The target was cytokinin riboside 5'-monophosphate phosphoribohydrolase from Bacteroidota, possibly a single domain of it: MLHIGIYCSASTHIDPLFRDSAIKLATWMGQQHLTLINGGSNQGLMAIMSRTIQEQGGHSIGVIPKNFKARGWFSPYTDETVFVDDLSERKDVIKERSDVLVAFPGGIGTLDEFFDAWASFNLGFHDKPILLVNINGFYDPLITFLDSLKTARFTHDFLPNPLTIVHSVDACIDYLSERMTRPA

The starting binder was an antibody Fv: VH: QVQLVESGGGSVQPGRSLRLSCEASGFTVSDYDMHWVRQPPGKGLEWVSSITRFTGFTAYADSVKGRFTISRDNARNSLYLQMNSLRLEDTAFYYCAKESGKGYVITGELEYWGQGTLVTVSS VL: QSVLTQPPSASGTPGQRVTISCSGSSSDLDDTFVYWYQQLPGTAPKLLIYRDDERASGVPDRFSGSRSGTSASLAISGLRSEDEADYYCAAVLKRPNQPYVFGTGTKVTVL

This is the structural model for those sequences.
């Protein structure tokens, strides 16, 4: 069974396009009885995906710093909760328990998790593939900047490259479907 | 100001049907998880059914599954419970309840309740 | 079948402290919150406590919730005659086809 770590927004102000895309991905994952691993927040796309996967027959795992429970940043609509001491441990547990890491549209926390996953792959701490989901060009400025890092020689031509970029939720689903039929 | 008003209760014989309505004001019904909870006279609360805000996913207590249908109508800002094949044990006050959660905040808290409507099933 | 068990009754005199227990299985209560509802005679239930121990808006601080594992408790200190009511715990369950459960209920009587 494929375990998918999804990094996404917990913002309470979400463009319906990103909400509908998140619901579509989570619905498909639930229907395939897949496991979602995320930060377990009761807010935003993060909460929407966890709840939708549960409704549709999948399994959701939330990885939550212990002090977030007292603050009420913890969704009661998850199937499993893993409590951790801080944000660093949260990122480590999501990477460890996931077979694939997916960055959905989000803010600074999403980008922190995305770059942590990519940098730690480059340093040999894990071998998980990483998918950046560029819905409606949301990440176009980021992708342009990442290209400039290579031009300025701030990045090495390191292989293998863990990163795949897709430009729609349908392409994200196609990518994940192919991985369901491949041995790790 | 949030308000929930149930209607449609009454006395019916076993095997008959009733439709309960819950008219909401002060919020949009489809923006929140909505619940039906019942209480037999002199007894405790029993969760009956819910409909979720994001996908419209419906759930039912085992005791009513296949007989009751929850729905909502955004044009009338109302929640409904269609109750078919009524039984003596369905006799209860029926409450609609609104789960809290501003924006995309999910809580599990039933923060506002209507006054209830009585359904009596007797021969 | 999920069950949250409460004592059927509790009583005290004005000024006393009354506690109400709520217990369930680990499969029902692990990784979720307990909520408490007050139902005054002839009225609809009202949210009292959420997230195990947080008071809802307008609830006096003499009401408090606590949680230890699969056991939760509601305490009423400084008992008053207006506290005579039925009290229910509740939880969100890890079952999408029955996502919510209420406790069996406790009638608090003020002597």

The site comprised a helical face bearing Ile48, Arg51 and Glu55, loops around Ile14, Asn42 and Tyr77, and a strand carrying Thr81. Antibody residues are prefixed VH or VL and numbered sequentially along each chain; unprefixed residues belong to the target. All structures and binding effects described here were computed, and none was measured. Each round modified the parent, the best design up to that point.

In the first round, VH Asp33→Ser + VH Gly103→Arg + VH Val105→Ile gave a large predicted loss. VH Asp33 had formed a salt bridge with Arg51, VH Gly103 had grazed Thr12, and VH Val105 had rested on Gln43. The variant could not be placed reliably. Losing the charge pair or crowding CDR-H3 might each have been responsible.

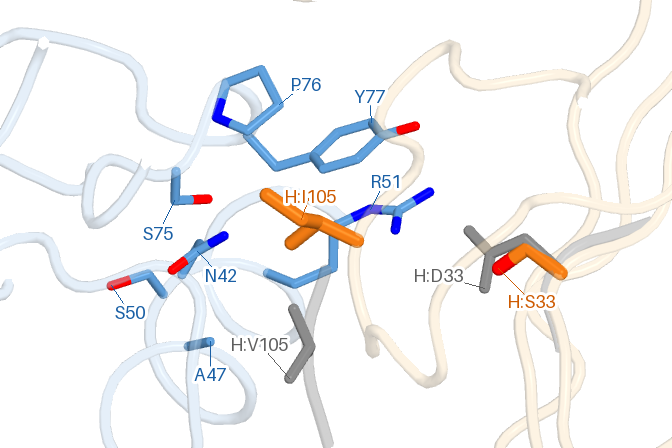
VH Val105→Ile and VH Asp33→Ser overlaid on the parent's pose near Asn42, Arg51 and Tyr77, with old side chains gray, new ones orange and target residues blue. Dashes in these pictures mark polar contacts in a single prediction; some don't hold up in repeat predictions, and the text doesn't count them.

VH Tyr104→Lys made the Fv far less likely to bind, by the model. This CDR-H3 tyrosine had lain against Ile14, Arg19, Gly44 and Ile48, with a backbone hydrogen bond to Gly44. No dependable complex emerged with lysine, whose flexible, charged chain was probably a poor replacement for a ring beside hydrophobic residues and an arginine.

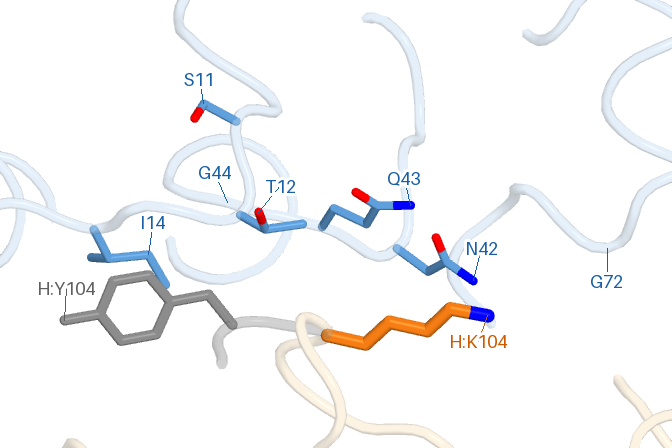
VH Tyr104→Lys with Thr12, Ile14 and Gly44.

With VL Asp31→Asn, predicted binding was essentially unchanged, and the parent was retained. The CDR-L1 amide kept the contact with Thr81 and reached Phe83, while VL Lys94 gained a hydrogen bond to Thr78. The negative charge appeared dispensable.

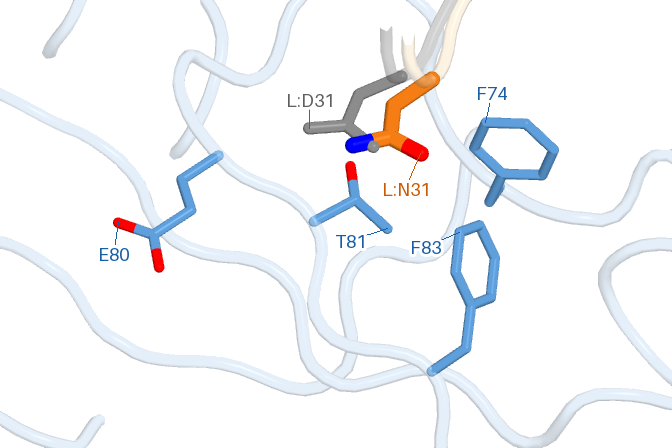
VL Asp31→Asn beside Thr81 and Phe83.

The modelled interaction became stronger with VH Thr107→Asn + VL Asp31→Asn + VL Arg51→Lys, and this variant became the parent. VH Asn107 hydrogen-bonded to Asn42, where threonine had only brushed Pro76. In CDR-L2, VL Lys51 turned simple packing on Gly72 into a hydrogen bond to its backbone. VL Asn31 again reached Phe83, but had been neutral alone, so the new polar contacts were the likelier, though inseparable, causes.

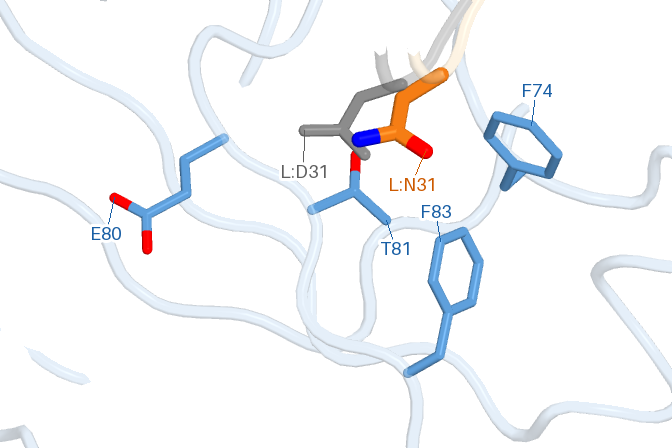
VL Asp31→Asn with Phe74, Thr81 and Phe83.

VH Tyr104→Trp + VH Asn107→His was predicted to destabilize the complex severely. The parent's tyrosine had by now also contacted Thr12 and hydrogen-bonded to the Ile14 backbone, while the asparagine engaged Asn42. The larger rings may have fitted neither arrangement, but with no trustworthy structure their effects could not be distinguished.

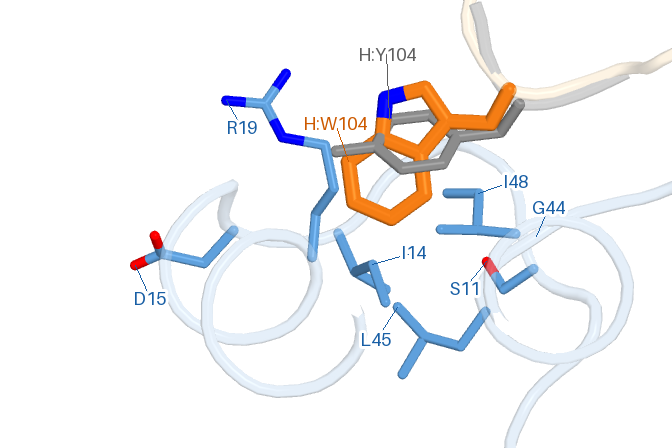
VH Tyr104→Trp among Ile14, Arg19 and Ile48.

A predicted loss followed VH Ile106→His + VL Phe33→Val + VL Lys51→Leu. Histidine preserved the backbone pairing with Asn42 and the contact with Ala47, but relinquished Ile48 and Tyr77. VL Val33 retained Phe74 without reaching Gly72 or Pro76, and VL Leu51 touched Gly72 but could not hydrogen-bond to it. Any of these losses could have contributed.

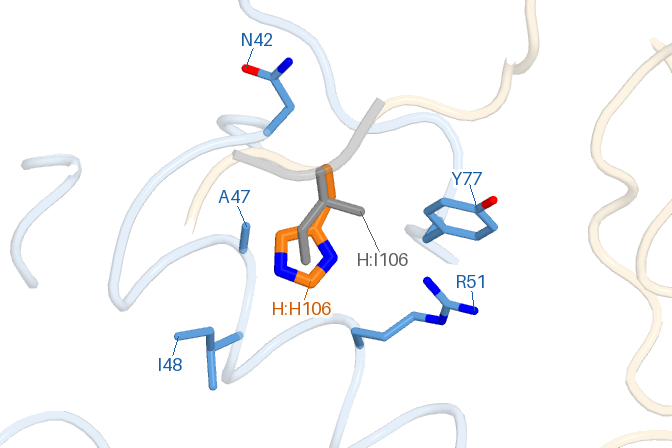
VH Ile106→His near Ala47, Ile48 and Tyr77.

In CDR-H2, VH Arg53→Tyr + VH Thr55→Ile + VH Phe57→Val was predicted to diminish binding sharply, and the variant's placement was uncertain. VH Arg53 had sat near the like-charged Arg51, VH Thr55 had touched Ile23 and hydrogen-bonded to Glu55, and VH Phe57 had leaned on Glu55. Any relief of repulsion was perhaps outweighed by a looser hold on the glutamate.

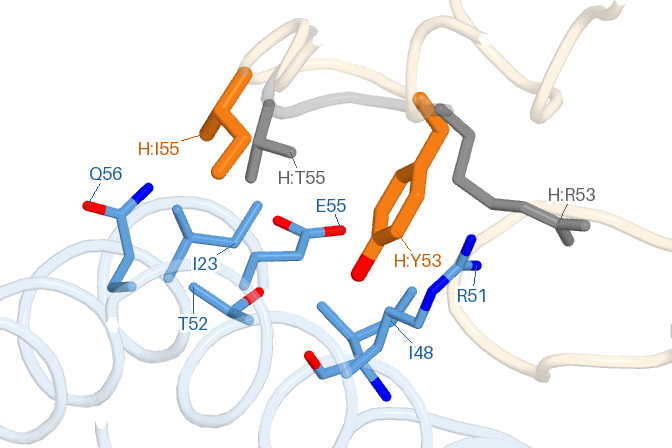
VH Thr55→Ile and VH Arg53→Tyr superimposed on the parent's pose, with Ile23, Arg51 and Glu55.

VH Ile106→Phe produced a predicted gain and was carried forward. Like isoleucine, it paired with the Asn42 backbone and packed against Ala47, Ile48 and Tyr77, while VH Phe54 lost contact with Ile48 and VH Tyr104 stopped packing on Gly44. The contacts alone did not explain the gain, although the broader ring may have filled this largely nonpolar patch better.

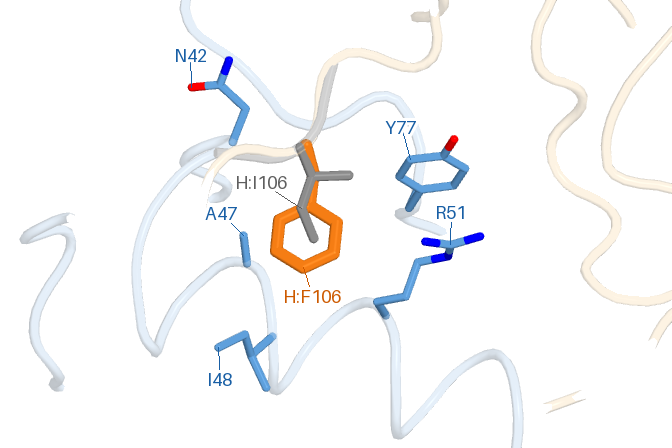
VH Ile106→Phe with Asn42, Ala47, Ile48 and Tyr77.

The modelled interaction weakened with VH Tyr104→Phe. The ring kept its packing partners and the backbone bond to Gly44, but the hydrogen bond to the Ile14 backbone disappeared. The hydroxyl therefore seemed to contribute something that aromatic packing could not replace.

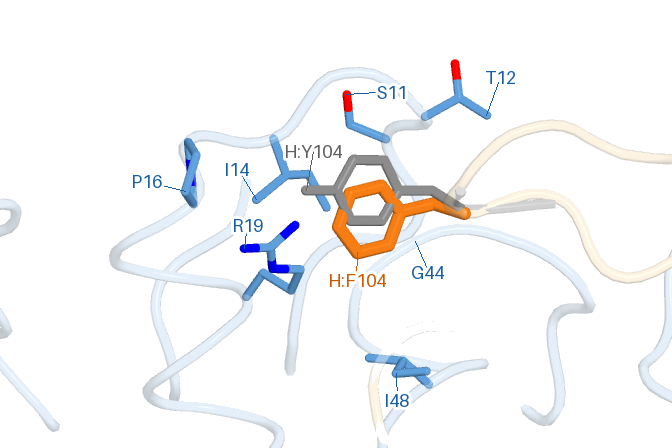
VH Tyr104→Phe beside Thr12, Ile14, Arg19 and Ile48.

VH Thr52→Arg + VL Asn31→Asp was predicted to boost binding and supplied the next parent. In CDR-H2, threonine's hydrogen bond to Glu55 gave way to a salt bridge. The arginine also lay along Arg51 and hydrogen-bonded to its backbone, despite their like charges. Elsewhere, VH Phe106 reached Arg51 and VH Glu99 lost its hydrogen bond to Tyr77. The restored VL Asp31 kept Thr81 and Phe83, and the reverse exchange had been neutral, suggesting that the arginine mattered more, although it was not introduced alone.

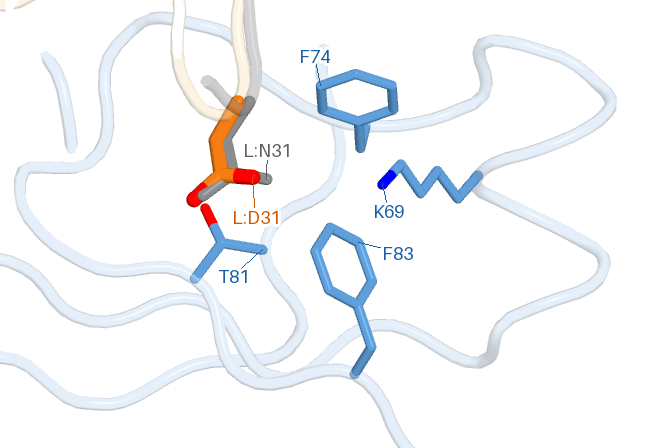
VL Asn31→Asp with Lys69, Thr81 and Phe83.

VH Phe106→Thr + VL Phe33→Val led to a steep predicted loss. Threonine hydrogen-bonded to Arg51 but abandoned Ala47 and Ile48, and valine again failed to cover Gly72 and Pro76. The new polar bond apparently could not offset the lost packing, though neither substitution could be blamed individually.

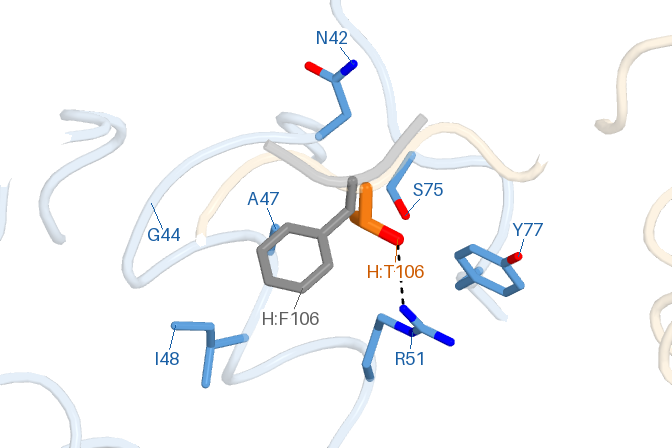
VH Phe106→Thr near Ala47, Ile48 and Arg51.

After VH Arg52→Glu, the Fv was much less likely to bind, by the model, and no credible binding geometry was found. The reversal removed the salt bridge partner of Glu55 and presumably set acid against acid, which the nearby Arg51 seemed unable to compensate.

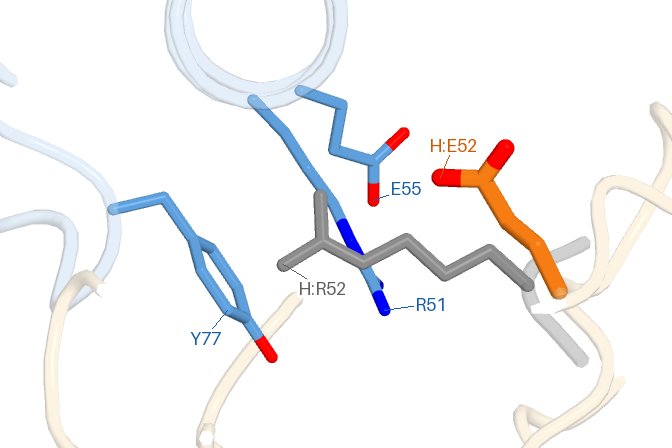
VH Arg52→Glu with Arg51, Glu55 and Tyr77.

VH Glu99→Val was predicted to destabilize the complex greatly, leaving its structure unresolved. The glutamate had made only marginal contact with Tyr77 in this parent, so direct contacts did not account for the result. From the base of CDR-H3, it may have supported the loop's shape.

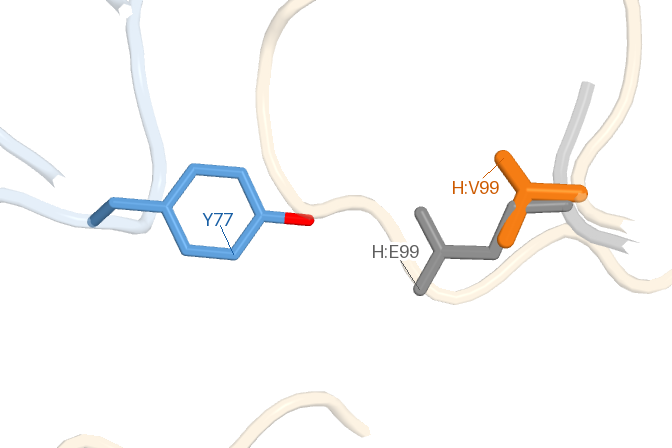
VH Glu99→Val laid onto the parent's pose beside Tyr77.

VH Gly108→Ser left the modelled interaction about level and was not adopted. Both residues merely skimmed Tyr77. Changes elsewhere may have cancelled: VL Asp31 gained a salt bridge with Lys69, for example, while VH Arg52 lost its bond to the Arg51 backbone.

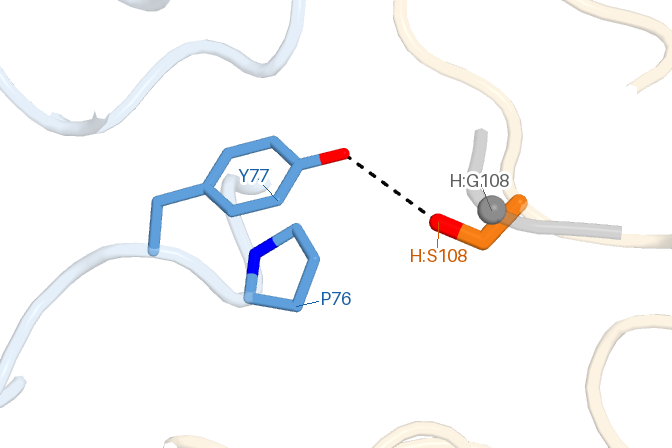
VH Gly108→Ser near Pro76 and Tyr77.

The best design thus carried VH Thr52→Arg + VH Ile106→Phe + VH Thr107→Asn + VL Arg51→Lys. Its interface was modelled with confidence, and its predicted binding was far stronger than at the start. Its sequence was: VH: QVQLVESGGGSVQPGRSLRLSCEASGFTVSDYDMHWVRQPPGKGLEWVSSIRRFTGFTAYADSVKGRFTISRDNARNSLYLQMNSLRLEDTAFYYCAKESGKGYVFNGELEYWGQGTLVTVSS VL: QSVLTQPPSASGTPGQRVTISCSGSSSDLDDTFVYWYQQLPGTAPKLLIYKDDERASGVPDRFSGSRSGTSASLAISGLRSEDEADYYCAAVLKRPNQPYVFGTGTKVTVL

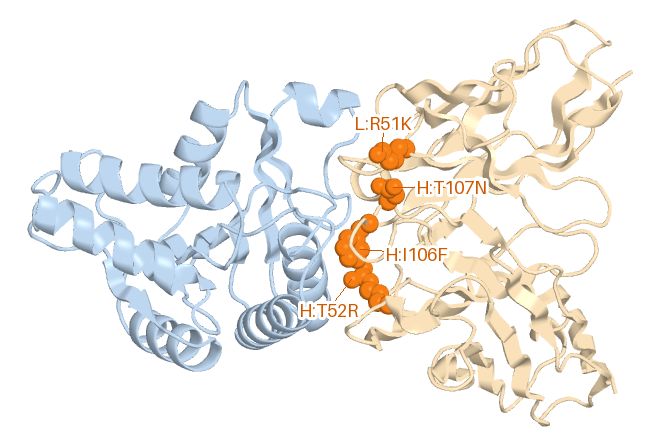
The final complex, with the target pale blue, the binder pale orange and side chains differing from the start as orange spheres.

Overall, the predictions favored a CDR-H3 that combined aromatic packing with backbone bonds to Asn42 and Gly44. VH Tyr104 offered a ring and a hydroxyl near Ile14, and VH Phe106 covered Ala47, Ile48 and Tyr77. They also favored complementary charge on the helix, with VH Arg52 facing Glu55, and the retention of VH Glu99. Support for VH Asp33 opposite Arg51, VH Thr55 and VH Phe57 at Glu55, VH Asn107 at Asn42, VL Lys51 at Gly72 and VL Phe33 over Phe74 and Pro76 came only from combined substitutions. VL Asp31 tolerated an amide and VH Gly108 a serine. The predictions argued against an acid in place of VH Arg52, against each tested replacement of VH Tyr104, and against exchanging the large hydrophobic side chains for small or polar ones.